Interviewer: How does a small helical protein hold on to a site where exposed hydrophobic side chains sit beside acidic groups and polar loops? The target is an alpha-D-phosphohexomutase alpha/beta/alpha domain-containing protein from Bacteroidota, and the binder has 67 residues.

The target sequence: MALIKSISGIRGTIGGKVDDNLTPLDVVKFTSAFGTWLQNNKNKKDLTLVIGRDARISGQMVSSLVTATLQGLGINVIDLGLSTTPTVEVMVPELNADGGIILTASHNPKQWNALKLLNDKGEFINGQAGAEVLAIAESEDFNYAKVDNLGKYETRNDGFDIHIKRFGLANGRCGCYQSQKIQKWG

The starting binder: QSEAEEAIEFLEEIAEMAEEAKEQGDFPTGFSKERIEEFIRLIERFGKKSKYSKKFSKLKKKFEKFQ

Modelled complex:
Amino acid sequence: MALIKSISGIRGTIGGKVDDNLTPLDVVKFTSAFGTWLQNNKNKKDLTLVIGRDARISGQMVSSLVTATLQGLGINVIDLGLSTTPTVEVMVPELNADGGIILTASHNPKQWNALKLLNDKGEFINGQAGAEVLAIAESEDFNYAKVDNLGKYETRNDGFDIHIKRFGLANGRCGCYQSQKIQKWG
Amino acid sequence: QSEAEEAIEFLEEIAEMAEEAKEQGDFPTGFSKERIEEFIRLIERFGKKSKYSKKFSKLKKKFEKFQ
Repeated sequence: MALIKSISGIRGTIGGKVDDNLTPLDVVKFTSAFGTWLQNNKNKKDLTLVIGRDARISGQMVSSLVTATLQGLGINVIDLGLSTTPTVEVMVPELNADGGIILTASHNPKQWNALKLLNDKGEFINGQAGAEVLAIAESEDFNYAKVDNLGKYETRNDGFDIHIKRFGLANGRCGCYQSQKIQKWG
Repeated sequence: QSEAEEAIEFLEEIAEMAEEAKEQGDFPTGFSKERIEEFIRLIERFGKKSKYSKKFSKLKKKFEKFQ
């Protein structure tokens, strides 16, 4: 059916056959590849990724596979649950995370889903990083954590609240609005 | 990119997600009545600005349907 590898992510149709579609094994493979890429490219041991998904029917299944795989690599997970692309982008630097994965296929029909890959600035990874991720996926050179070093998992439900606050609060009576620069928390 | 443009992108994706969830016969817990009201208040803050007032008015109507 369809499995499309792009600069900053993987998208495909749910079901079908491995390597032809976005099957559970494909989700695990590409998540493992991105997690491994982060391990190879970040000079730190305790990595954390922010995850968010849209409301499509496959979202819960794909998110469960992604989060469990990251934990298996020894990568900590902050799961926002239902979120938007711009909110996950904001929350990565807000939480001082090492990257993120957005699970959405936007306007595509319901059988589609995707893994969209973010760097530690909340930006989509560039073409060179994407090529490196795909090379790791092809080699399957993954090193999963031993039991005592599995990644931690937590949920947060405050992503929209934090994002809304970044738009600034202005009382309309005076007509004065204060522009606030969006900044990393640190 | 202006703060209003970012708000439009954010709210349009929220509305799209809510419509998809509703079509599947399920409205996600994260879109409570209180959360929808917060989105409407955000729309009202930006709707006072003339440049994007038509887009924010359309968004407000969409969100009112989720209540």

Designer: It has to cover the greasy surface while giving nearby polar groups suitable partners. Binder helices 1 and 3 meet a target helix bearing F160, H163, I164 and F167, and helix 1 also runs past the target's T84 and the loops around D54 and H107. Every structure and effect here comes from comparing computed models, and none is measured.

Interviewer: Does E13K, in helix 1, leave the target bound more firmly than the starting design does?

Designer: No, far less firmly, by prediction. Binder E13 rests against target T84 and P86 and hydrogen-bonds to the backbone of T85. With lysine, no reliable complex emerges. A carboxylate can accept a bond from a backbone NH and lysine's amine cannot, which may explain the loss.

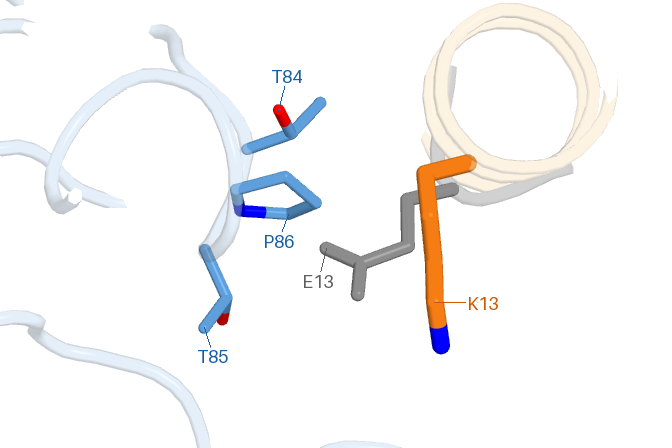
E13K beside target T84, T85 and P86, with the old side chain gray, the new one orange and target residues blue. Here and below, any dashes link polar atoms that lie close in one sampled model; the text follows the consensus of the predictions, so the two can differ.

Interviewer: Is the R35F mutant, in helix 3, predicted to bind more strongly?

Designer: No, it appears to bind more weakly. The arginine lies against target F160, forms a salt bridge with D161 and hydrogen-bonds to the N157 backbone. Phenylalanine touches F160, D161 and I164 but makes neither polar bond, and the added packing apparently cannot compensate.

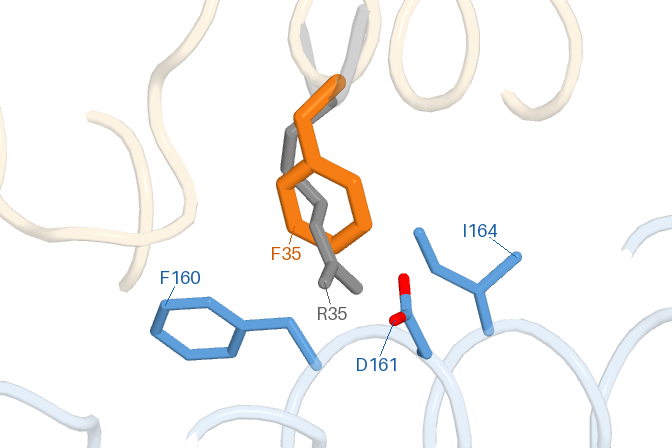
R35F near target F160, D161 and I164, with the old binder laid onto the new pose.

Interviewer: Should F10Y/E20D be considered a gain-of-binding mutant?

Designer: No, it is predicted to lose a great deal. Tyrosine keeps F10's contacts with target F160, H163, I164 and F167, but brings a hydroxyl into largely nonpolar surroundings. E20 sits near the like-charged target D54, whereas the shorter aspartate only grazes A55. Binder M17 also loses target S83. Either replacement could be responsible.

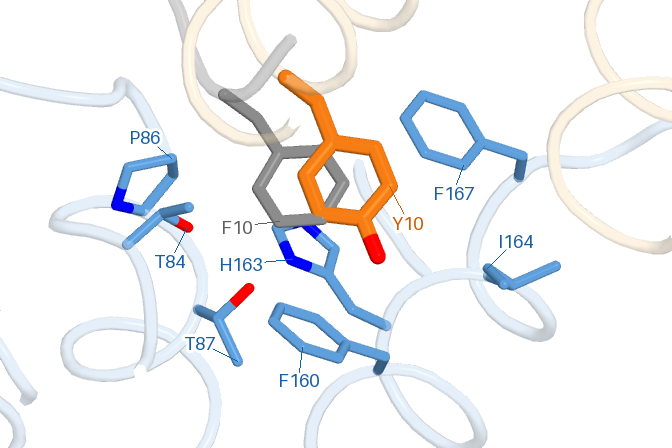
F10Y among target residues including F160, H163, I164 and F167.

Interviewer: Does F46P hold the target more firmly?

Designer: No, much less firmly in the model. F46 in helix 3 leans on target F167, while proline makes no lasting contact. The binder shifts: its F39 reaches F167, but its E3, I14 and M17 each lose a contact. Proline probably disturbs the helix as well as removing the ring.

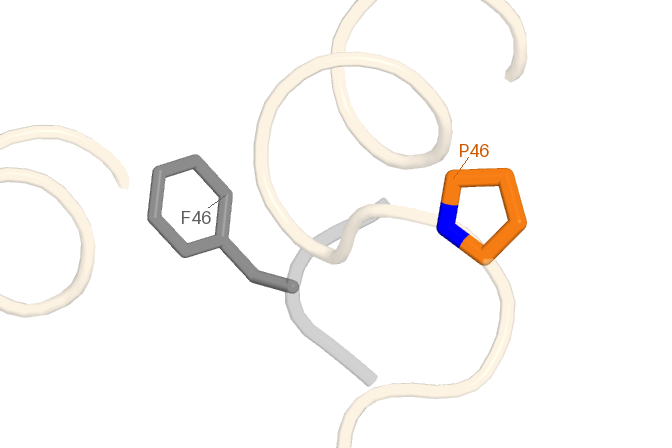
F46P, with the old binder laid onto the new pose and no target residue close enough to draw.

Interviewer: Is A7K predicted to bind more strongly?

Designer: No, more weakly. Both alanine and lysine touch target F167 from helix 1, but with lysine the binder moves, separating its I14, F39 and L42 from target T84, I164 and F167, respectively. I infer that a long, charged side chain fits poorly here.

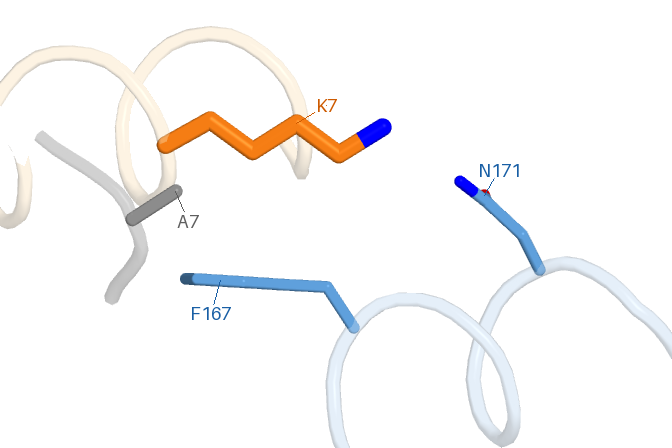
A7K beside target F167 and N171.

Interviewer: Does E6H count as a gain of binding?

Designer: Yes, it is predicted to gain, and it becomes the working design. Like the glutamate, histidine hydrogen-bonds to target H163 and touches F167, and it also packs against H163. Along helix 1, binder E13 adds contact with target T85, and E16's hydrogen bond moves to the backbone of target H107. The ring may help, or simply losing a charge beside a hydrophobic patch.

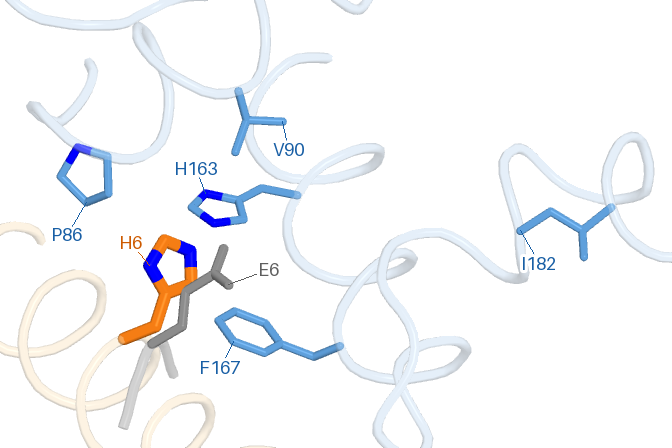
E6H with target P86, V90, H163 and F167.

Interviewer: Does E3V/E13S/E38Q/F46Y bind more firmly than that working design?

Designer: No, the prediction is less firmly. V3 and Y46 still touch target F167, though position 3 loses A170. Q38 replaces a repulsion from target D161 with a hydrogen bond. But S13 lacks the glutamate's bonds to target T85, the pose shifts, and binder H6 loses its bond to H163. I suspect the serine, although this mutant cannot isolate it.

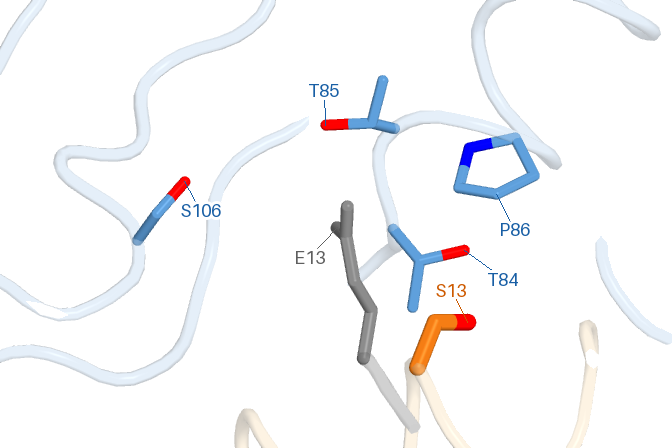
E13S near target T84, T85, P86 and S106.

Interviewer: Is E9I/E38Y predicted to bind more strongly?

Designer: No, far more weakly, with no dependable placement on the target. In the working design, E9 touches target P86 and E38 sits close to acidic D161. Removing that repulsion sounds helpful, but those contacts do not explain the result or reveal which replacement causes it.

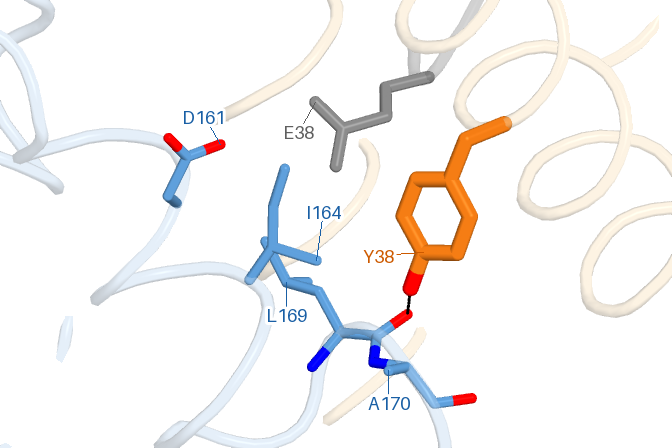
E38Y near target D161, I164, L169 and A170.

Interviewer: Should we consider F10L/Q24D a gain?

Designer: No, it is a large predicted loss, and the model cannot settle on a complex. F10 spans target P86, F160, H163, I164 and F167, a hollow that leucine may fill poorly. Q24 rests on target I57, where aspartate would add charge. The two effects cannot be separated.

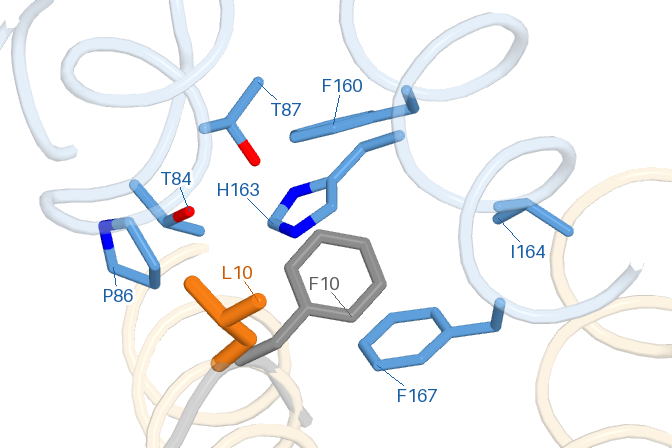
F10L laid onto the earlier design's pose, among target residues including F160, H163, I164 and F167.

Interviewer: Does I14A/M17I leave the target bound more firmly?

Designer: Yes, more firmly by prediction, so both join the working design. In helix 1, I14 touches target T84 and F160, while alanine just brushes T84. M17 covers target L82, S83 and F160; isoleucine covers D54, L82, S83 and T84. Binder F10 gains T84 and F31 gains L82 and F160, although E16 loses its bond to the H107 backbone. Together, the replacements may let neighbouring rings settle closer.

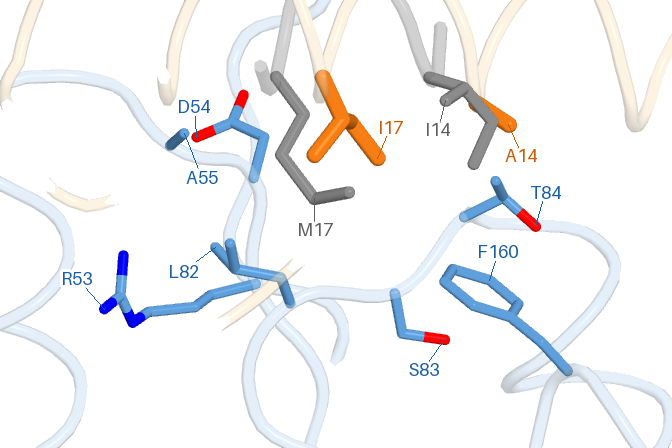
M17I and I14A with target residues including D54, L82, S83, T84 and F160.

Interviewer: Is A4L predicted to bind more strongly?

Designer: No, it appears weaker. Neither side chain keeps a contact with the target from this spot early in helix 1. Binder R45 loses its hydrogen bond to the backbone of target F167, but the contacts do not show why.

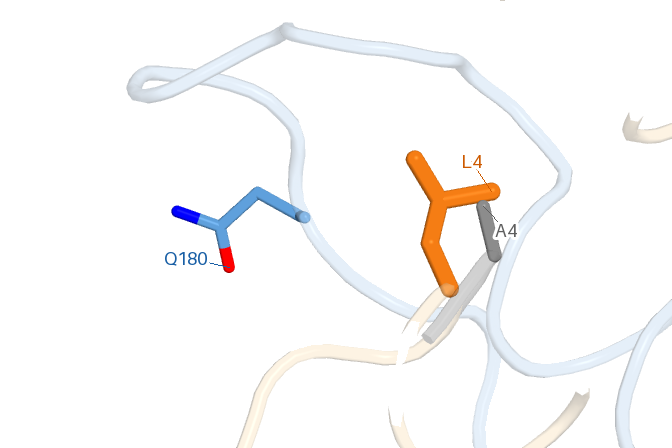
A4L with target Q180.

Interviewer: Is A4S/E13F/L42Y/Y52D a gain-of-binding mutant?

Designer: No, predicted binding drops sharply, and no trustworthy pose remains. Binder A4 and Y52 have no steady contacts to lose, while L42 packs against target F167. Phenylalanine cannot make E13's hydrogen bonds to target T85, which fits the other results at position 13, though any of these replacements could contribute.

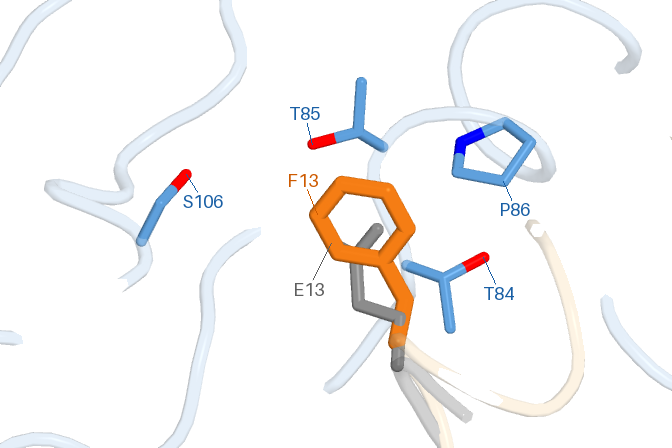
E13F beside target T84, T85, P86 and S106.

Interviewer: Does E3R hold the target more firmly?

Designer: No, just about as firmly in the model, so the working design keeps glutamate. E3 touches target F167 and bonds to the G168 backbone. Arginine bonds to the F167 backbone instead and reaches A170 and C174. This end of helix 1 seems to accept either charge.

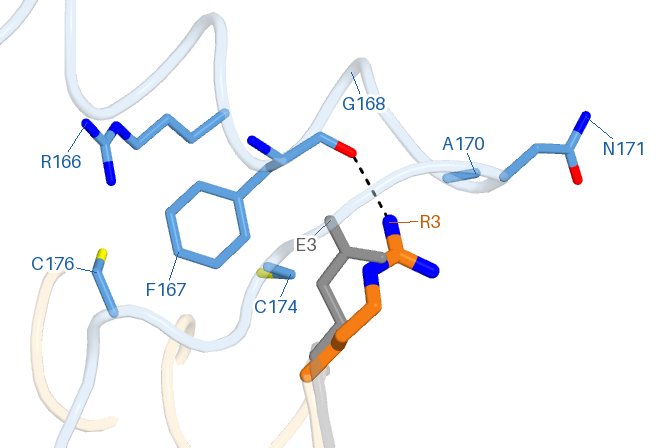
E3R among target residues including F167, G168, A170 and C174.

Interviewer: Is E20Q/L42Y predicted to bind more strongly?

Designer: No, more weakly. Glutamine removes E20's repulsion from target D54, keeps its bond to the A55 backbone and adds one to the R56 backbone. Tyrosine adds target I164 to L42's contact with F167. However, binder A7, R45 and F46 all lose their hold on F167. The larger ring may crowd that cluster, though it is not tested alone.

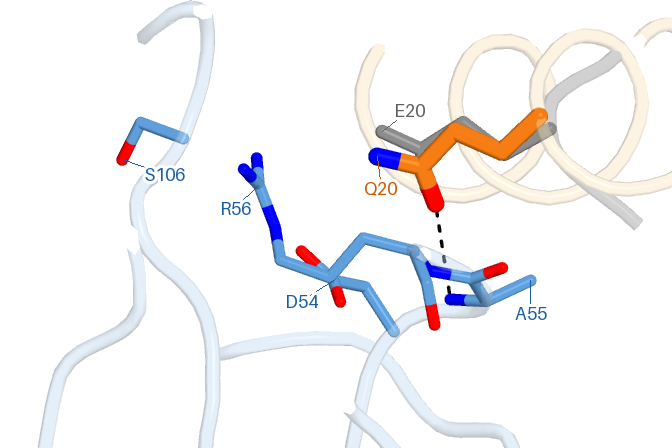
E20Q beside target D54, A55, R56 and S106.

Interviewer: Should E3R/G30Y/E38K/R45H be considered a gain?

Designer: Yes, it gains predicted binding, and the whole set enters the working design. R3 bonds to the backbone of target F167. In helix 2, Y30 covers target G81 and L82, where glycine had no steady contact. K38 turns repulsion from target D161 into a salt bridge. H45 trades the arginine's bond to the F167 backbone for packing on target L169. The pose shifts, costing binder Q24 its contact with I57 and F31 its contact with L82. E3R alone appears neutral, so the others probably matter more, but none can be singled out.

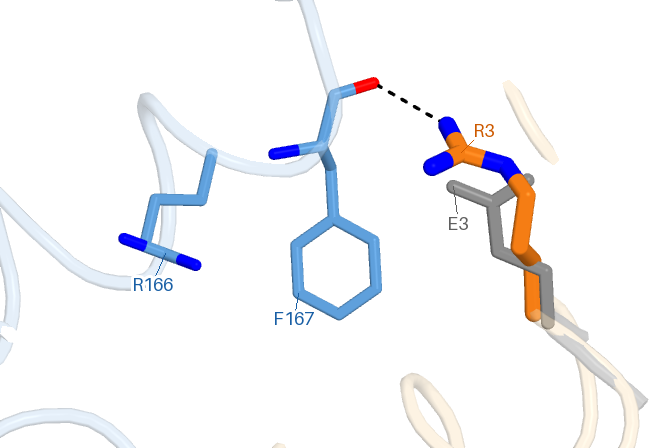
E3R near target R166 and F167, with the old binder laid onto the new pose.

Interviewer: Does K65A leave the target bound more firmly?

Designer: No, about equally by prediction, and lysine stays. This helix 4 position makes no lasting target contact with either side chain, so little effect is expected.

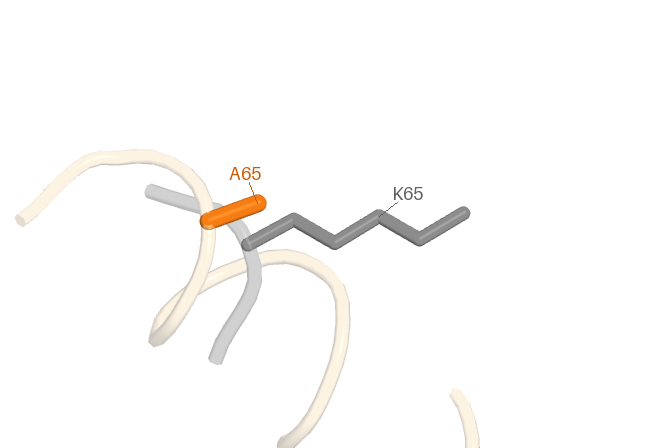
K65A, with no target residue close enough to draw.

Interviewer: Is H6A predicted to bind more strongly?

Designer: No, it appears comparable, and histidine stays. Alanine keeps the contact with target F167 but gives up both the packing and the hydrogen bond with H163. Those seem dispensable in this design, so the earlier benefit of E6H may owe more to removing glutamate than to adding histidine.

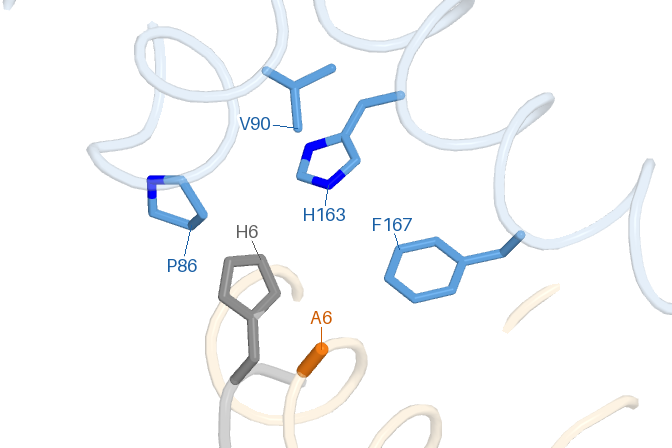
H6A with target P86, V90, H163 and F167.

Interviewer: Which design comes out best overall?

Designer: The one carrying E3R/E6H/I14A/M17I/G30Y/E38K/R45H. It is predicted to bind far better than the start, with a confidently modelled interface.

Its sequence: QSRAEHAIEFLEEAAEIAEEAKEQGDFPTYFSKERIEKFIRLIEHFGKKSKYSKKFSKLKKKFEKFQ

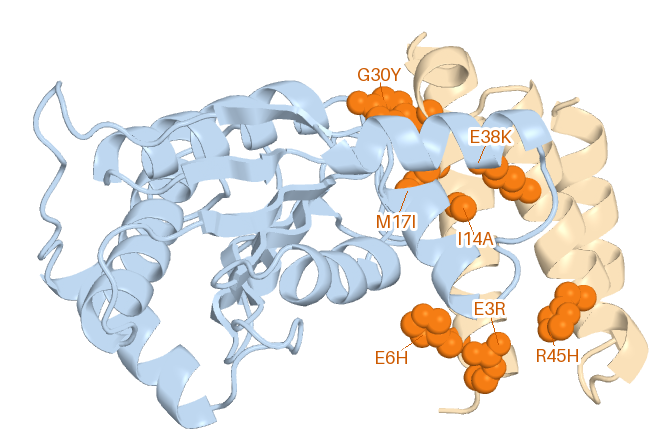
The final complex, with the target pale blue, the binder pale orange and side chains that differ from the start as orange spheres.

Interviewer: So what does this target want from a binder?

Designer: The predictions favor a closely fitted hydrophobic core over target F160, I164 and F167, built from binder F10, F31, F39, L42 and F46, with a small alanine at 7. Beside it, they favor A14 paired with I17, and Y30, as part of a combined change, over target L82.

Around that core, they favor matched polar groups: glutamate at 13 bonding to target T85, and arginine at 35 facing D161, joined by lysine at 38 in the best design. That design also pairs binder D26 with target R53. Position 6 does well with histidine or alanine, and position 3 tolerates either charge.

The models argue against lysine at 7 or 13, leucine at 4, phenylalanine at 35 and proline at 46. Replacing F10, or putting tyrosine at 42, also looks risky, although that evidence comes only from combined replacements.